# Design review: a minibinder against NhaX

The target was the stress response protein NhaX from Paenibacillus.

Target sequence: MFCRKALLAYDGTDGANLALDKTIELCKLNAGMQVVVLHVNQPEPVAGEAYLVPSVDLLAELDTLAKRTLEQAEIRVAPYAAFTGEIVTDGSPAGAIVSCAEHHECDLIIIGNRGLSGLQKLFLGSVSKQVVQDAPVPVLVVKQ

Starting binder sequence: MSVSVPIQFYPNDNGNSIGFYIRDDDDDDPFFLVFPLPRRLTDEEIERLERYFSDYDGDESRVILLILELFFRFFRRLQ

Here is the predicted structure of the unmutated complex.
Amino acid sequence: MFCRKALLAYDGTDGANLALDKTIELCKLNAGMQVVVLHVNQPEPVAGEAYLVPSVDLLAELDTLAKRTLEQAEIRVAPYAAFTGEIVTDGSPAGAIVSCAEHHECDLIIIGNRGLSGLQKLFLGSVSKQVVQDAPVPVLVVKQ
Amino acid sequence: MSVSVPIQFYPNDNGNSIGFYIRDDDDDDPFFLVFPLPRRLTDEEIERLERYFSDYDGDESRVILLILELFFRFFRRLQ
């Protein structure tokens, strides 16, 4: 049996939803597949405004958004595969993705080619490139 | 519906990996599938993979699963 558990890096963007669509399509073709959906919950720094270090209120809003994002993914995935949702707030995004895949014993990682960095076409963003370099399992990069 | 699956293999320079580009006629490269390998593939192994996929004509999701199935079967024999 192959590809029993996949990790999907997911942030709820349109590009991430295309990767989620592909993940579901694979689940439909590969019965019994399990999906771990990981949201890396990091606040974006605001350049030039040093006093805008994340407040407790901003962190709570990011946590709420992350939970809602995973709930939306669960609604879409659960009809086709066993779903596990994870939120990680520490470390680099690429490190979090690889570590989460190892922890859950995933045998496939699915990511967007620009979801975490905003780059277009086949050019990999810094997060996707690092995941491809570091992952001990196959990585499917889904283009927007 | 069917897609063309141009397969491009790239060398194991800084790690042992091989990449597949999976595209349809409407888009350049919609998917990139990369495999870490426990060792370098020989030229003969690469040629065998290229022949296997040279005239495949199926949908993208089935090709992705076919490549994964062959890789996991092949990878276990490299152990």

All structures and binding outcomes here were predicted by computation, and none was measured in an experiment.

## The binder's strands and loops

Round 1 combined Y21I, in the binder's second strand, with D29W, in its third. Y21 had rested against target L122, while D29 only grazed target K143. Predicted binding was about the same, and the starting sequence remained the working design. I21 lay against target L119 and W29 against target K143 and Q144, but these contacts brought no net benefit.

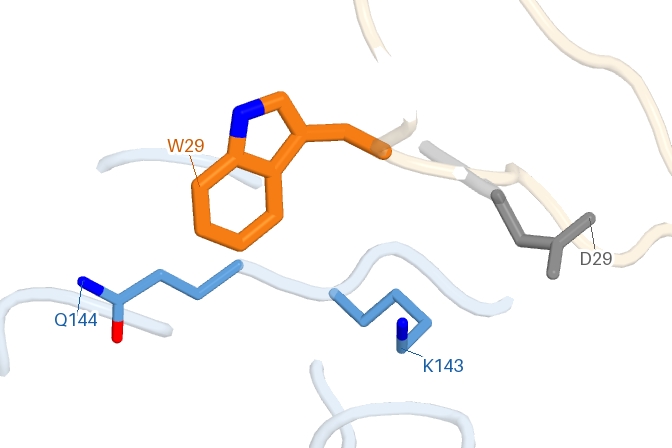
D29W near target K143 and Q144, with the old binder laid onto the new pose; close-ups show the old side chain in gray, the new one in orange and target residues in blue. These views use one predicted model apiece and draw its polar contacts as dashes; only those that persist from model to model count as bonds in the text.

Round 2 paired Y21N, again replacing the tyrosine on target L122, with D27N, at a loop position with no steady target contact. Predicted binding was stronger, and this became the working design. N21 only brushed target K143 and N27 stayed free of the target, so the contacts did not explain the gain.

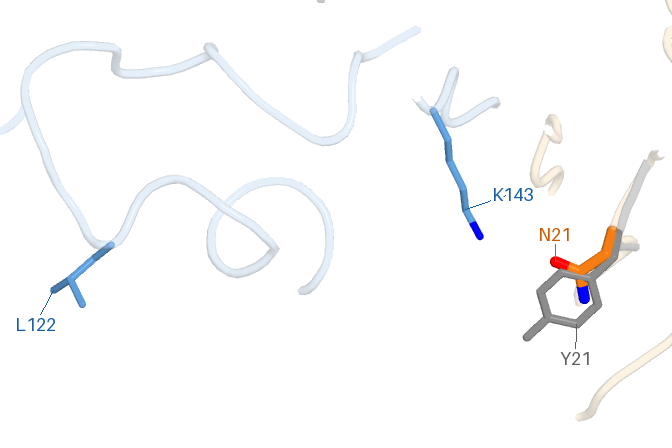
Y21N with target L122 and K143.

## The second helix and the neighboring strand

Round 3 made F72I in the binder's second helix, where the phenylalanine had covered target F2, C3, D107 and P138. The substitution was computed to be unfavorable. I72 reached only target F2, and binder F71 lost contact with target P138. The shorter, branched side chain probably could not span the patch as the ring had.

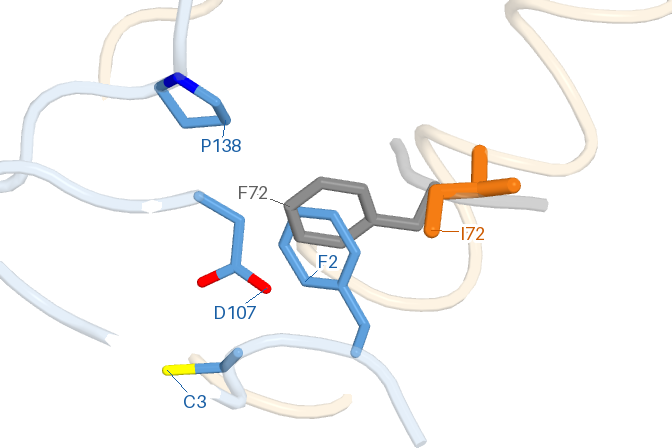
F72I with target F2, C3, D107 and P138.

Round 4 introduced L65F and E69D in the same helix. L65 had lain against target L26, L29 and N30, and E69 against target F2. The result was expected to be a weaker binder. Both positions kept their partners and F65 added target F2, but binder R62 came away from target L29. The larger ring may have disturbed the fit, although the shortened acid could also have contributed.

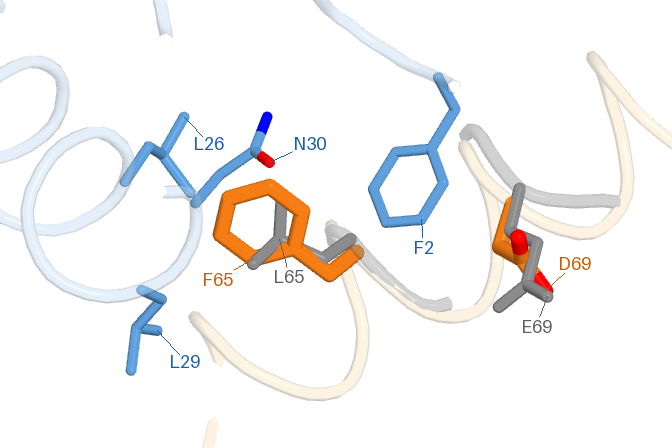
L65F and E69D with target F2, L26, L29 and N30.

Round 5 revisited D29W, at the light contact with target K143, together with I64Q, whose helical isoleucine had sat on target L26 and L140. Predicted binding was far weaker. W29 hardly met the target, while Q64 left both leucines and hydrogen-bonded to target K22, which lost its bond to binder S61. Since D29W had been tolerated in round 1, the loss of hydrophobic contact at position 64 was the likelier cause.

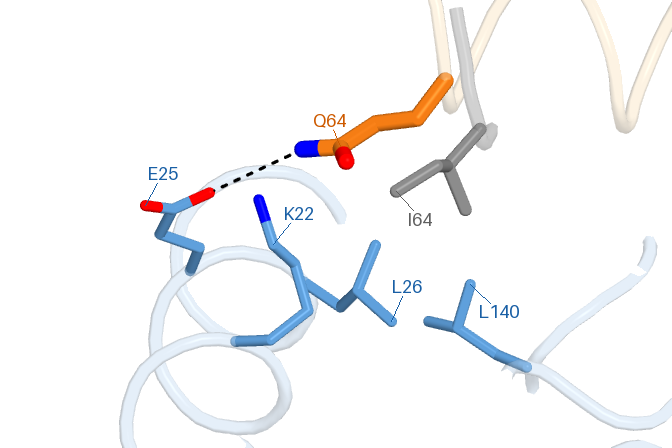
I64Q with target K22, E25, L26 and L140.

Round 6 made P30E in the third strand, where the proline had formed a backbone hydrogen bond with target K143. The variant was superior by the score and became the working design. E30 kept that bond, lay along the lysine and formed a salt bridge with it. Trading a rigid proline for a long side chain better suited to a strand may have mattered as much as the charge, or more.

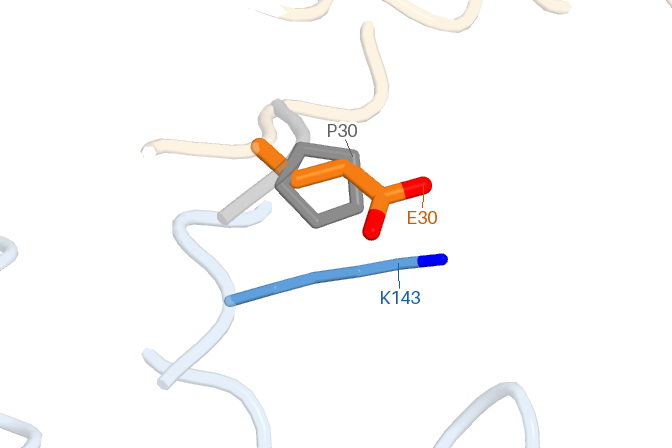
P30E beside target K143.

Round 7 tested F72R, replacing the ring that touched target F2, C3 and D107. Predicted binding weakened. Like isoleucine, arginine retained only target F2, and binder F71 again lost target P138. Length apparently could not stand in for a flat hydrophobic face.

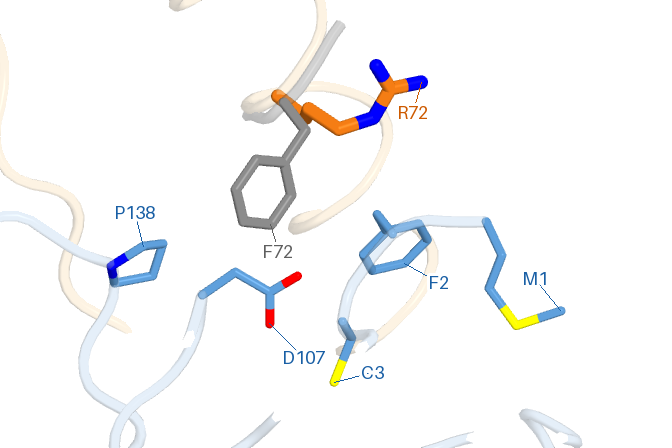
F72R with target F2, C3, D107 and P138.

Round 8 combined F31H, at a third-strand residue resting on target K22 and V142, with L65Q, at the leucine on target L26, L29 and N30. The pair was computed to be highly unfavorable. H31 kept the same neighbors, whereas Q65 touched only target F2 and L29, and binder L68 lost target P138. Both substitutions made hydrophobic contacts more polar, and either could have been responsible.

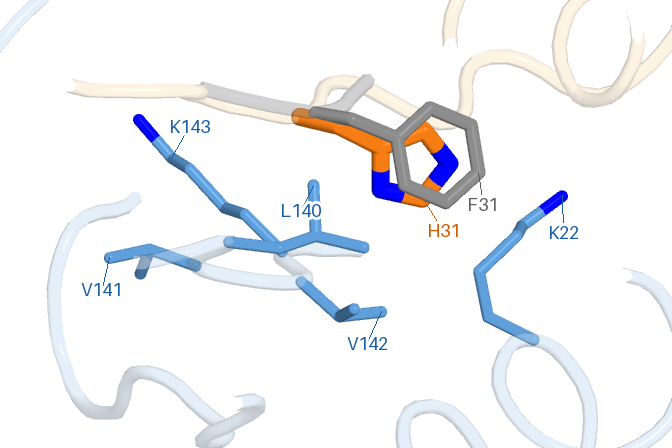
F31H with target K22 and the strand from L140 to K143.

Round 9 made E60L in the second helix. E60 had formed a salt bridge with target K22 while lying near the like-charged target E25. This design was inferior by the score. L60 scarcely reached the lysine, suggesting that the salt bridge was worth more than relief from the neighboring acid.

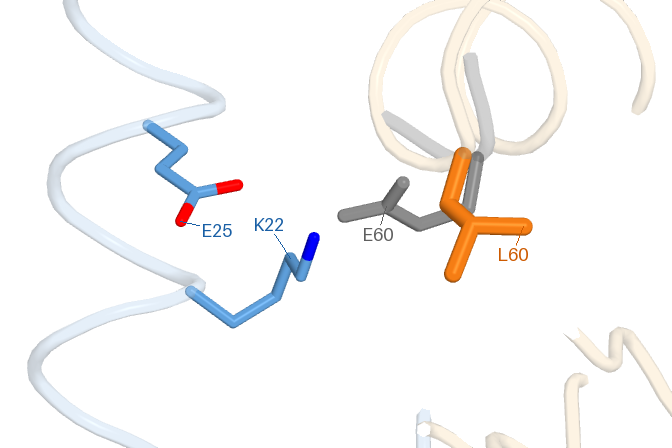
E60L with target K22 and E25.

## The paired strand and its surroundings

Round 10 introduced F32M and F72M. In the third strand, F32 had met target V141 through both side chain and backbone, while F72 had covered target F2, C3 and D107. The variant was expected to bind more weakly. M32 preserved its contacts and added target L124, but M72 kept only target F2. The resemblance to rounds 3 and 7 pointed to position 72, without clearing F32M.

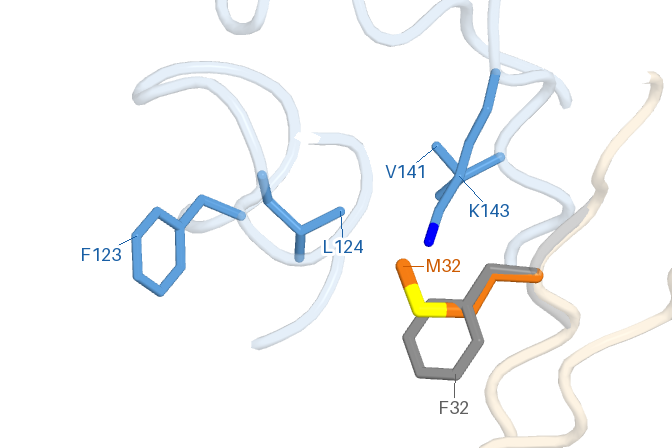
F32M with target F123, L124, V141 and K143.

Round 11 joined L33S, at the strand leucine lying on target L140, to L65M, at the helix contact with target L26, L29 and N30. Predicted binding was much weaker. S33 still touched target L140 and hydrogen-bonded to the backbone of target V139, while M65 exchanged target L29 for C3. Binder I64, L68 and F71 all lost hydrophobic contacts, so the pair probably loosened the seating of the helix.

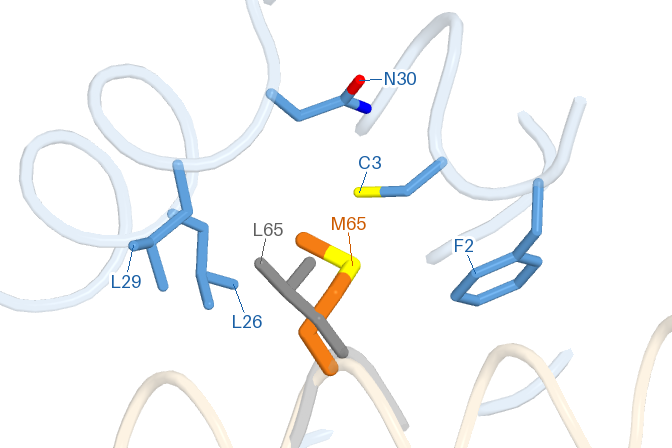
L65M with target F2, C3, L26, L29 and N30.

Round 12 made E30G, at the salt bridge to target K143, and R73D, at a second-helix position then without a steady target contact. The design was far inferior by the score. G30 kept only the backbone bond, D73 did not engage the target, and binder E60 lost its salt bridge to target K22. Glycine may have made the strand too flexible, though the charge reversal at position 73 was not tested separately.

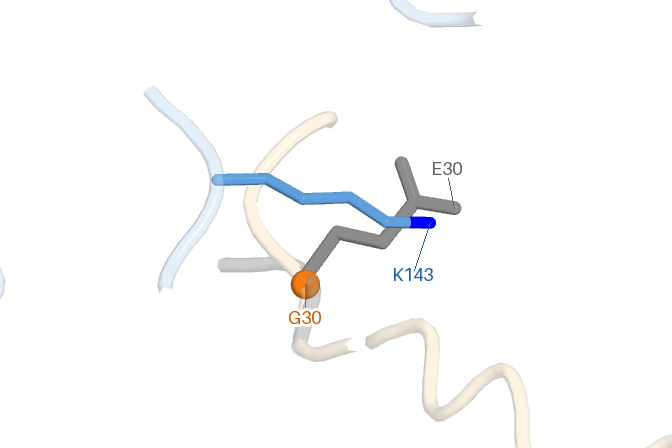
E30G beside target K143.

## The loop after the first strand

Round 13 placed tyrosines in this loop and the second helix through N14Y and R73Y. Neither original residue had held a steady contact with the target. The pair was computed to be unfavorable. Y14 reached target L124 and V132, while Y73 found no partner. The added contacts left the decline unexplained.

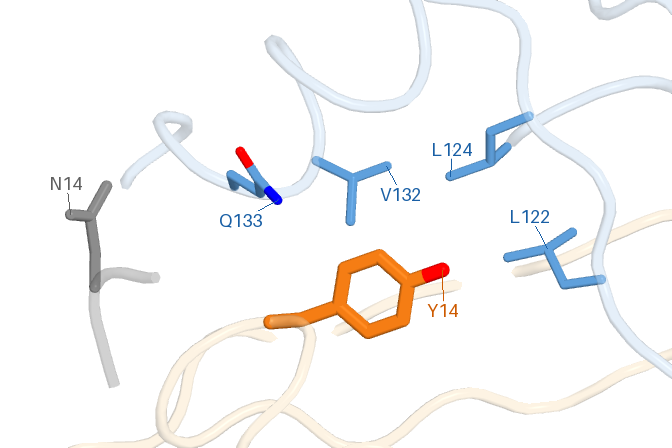
N14Y with target L122, L124, V132 and Q133, the old binder laid onto the new pose.

Round 14 paired D13S, at a loop residue with no lasting target contact, with F31H, at the ring on target K22 and V142. A much weaker binder was expected from this pair. S13 stayed unengaged and H31 retained both neighbors, so the contacts revealed little. F31H had now appeared in two large losses with different companions, suggesting, without isolating it, a need for a nonpolar ring there.

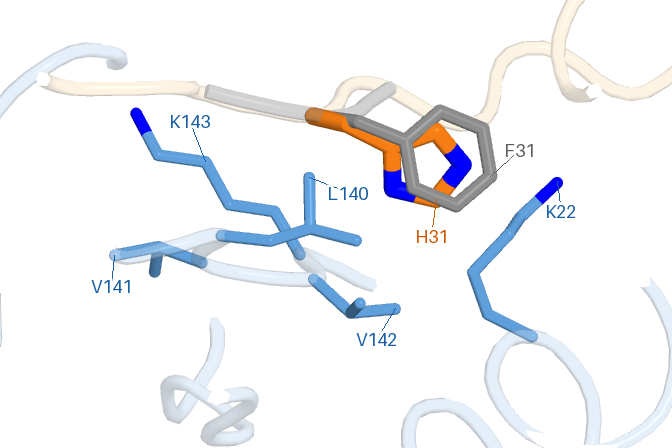
F31H with target K22, L140, V141, V142 and K143.

## The hydrophobic center and its rim

Round 15 combined V34L with I64W. Strand residue V34 had touched target V132 and bonded to the backbone of target V139, and I64 had sat among target K22, L26 and L140. Predicted binding was far weaker. L34 kept its contacts, but W64 traded target L26 for E25 and the binder shifted. Target K22 lost its bonds to binder E60 and S61 and paired with binder D29 instead. Tryptophan was probably too bulky for this site, though V34L may have contributed.

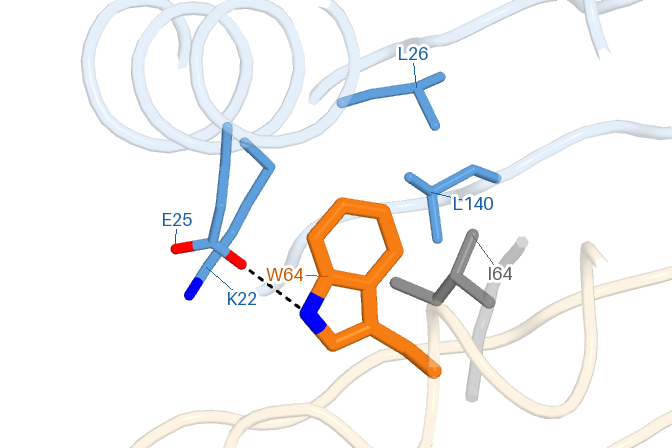
I64W with target K22, E25, L26 and L140.

Round 16 made E30R and F35Y in the third strand, where E30 had paired with target K143 and F35 had rested on target P138. Predicted binding was essentially unchanged, and the working design stayed as it was. R30 kept the backbone bond without the salt bridge, and Y35 stayed on the proline. Unless the tyrosine offset a loss, negative charge at position 30 appeared dispensable.

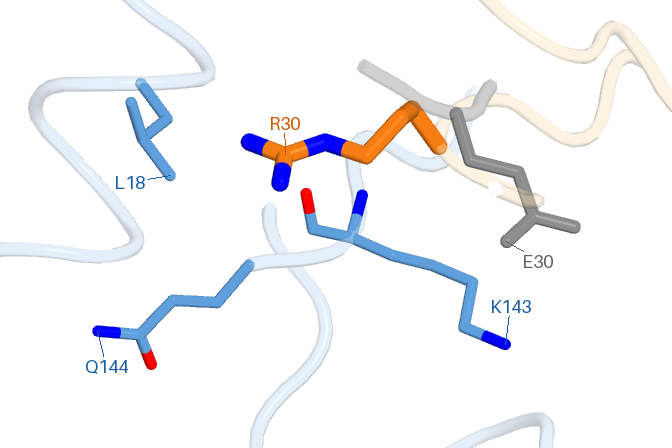
E30R with target L18, K143 and Q144.

Round 17 tested L33I and P36L in the same strand. L33 had lain on target L140, and P36 had skimmed target A135, P136 and V137. The variant was about level by the score and was not kept. I33 held target L140 and L36 only grazed target A135, consistent with a conservative exchange at the center and a tolerant position at the rim.

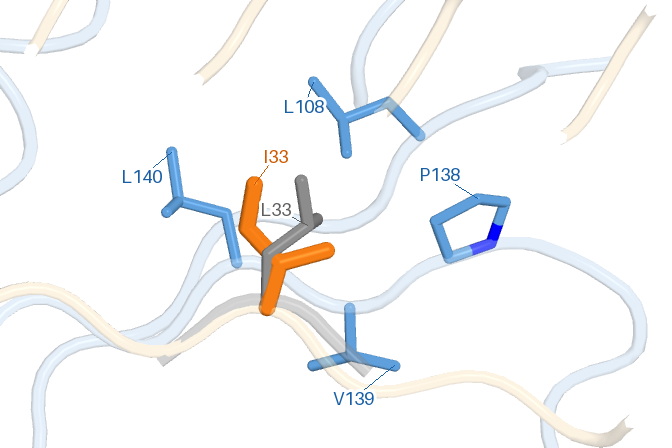
L33I with target L108, P138, V139 and L140.

Round 18 combined F9A, at a first-strand residue with no steady target contact, with L68I, at the helix leucine on target C3, L108 and P138. The pair was computed to be favorable and was carried forward. A9 remained off the interface, and I68 kept target C3 and L108 but not P138. The contacts did not account for the improvement, and neither substitution could be credited alone.

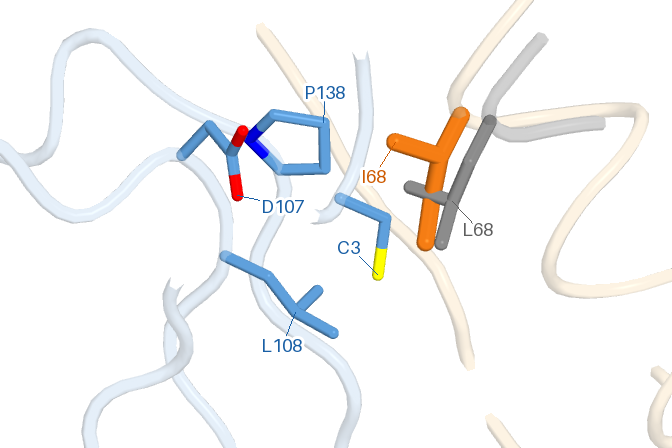
L68I with target C3, D107, L108 and P138.

## The interface as a whole

The best design came from round 18 and carried F9A, Y21N, D27N, P30E and L68I. Its predicted binding was far stronger than that of the start, and its interface was modelled with confidence.

Final binder sequence: MSVSVPIQAYPNDNGNSIGFNIRDDDNDDEFFLVFPLPRRLTDEEIERLERYFSDYDGDESRVILLIIELFFRFFRRLQ

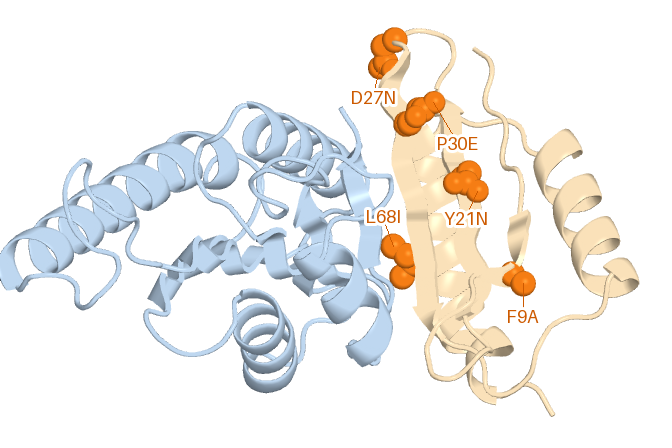
The final complex, with the target in pale blue, the binder in pale orange and side chains that differ from the start as orange spheres.

The predictions favored a binder strand whose positions 30, 32 and 34 paired with the backbones of target K143, V141 and V139. Along it, they favored phenylalanine at 31 against target K22 and V142, leucine or isoleucine at 33 on target L140, and an aromatic ring at 35 on target P138. Position 30 did better with glutamate than proline, the only gain traced to a single substitution, and appeared to tolerate arginine.

On the binder helix, the favored pattern was medium-sized aliphatic residues at 64, 65 and 68 over target L26, L29, L108 and L140, phenylalanine at 72 by target F2 and D107, and glutamate at 60 facing target K22.

The most direct predicted warnings were against giving up binder F72 or E60. Paired substitutions also argued against polar residues at binder positions 31, 33, 64 and 65, large rings at 64 and 65, and glycine at 30. Extra contacts from aromatic residues at binder positions 14 and 29 came with no predicted gain.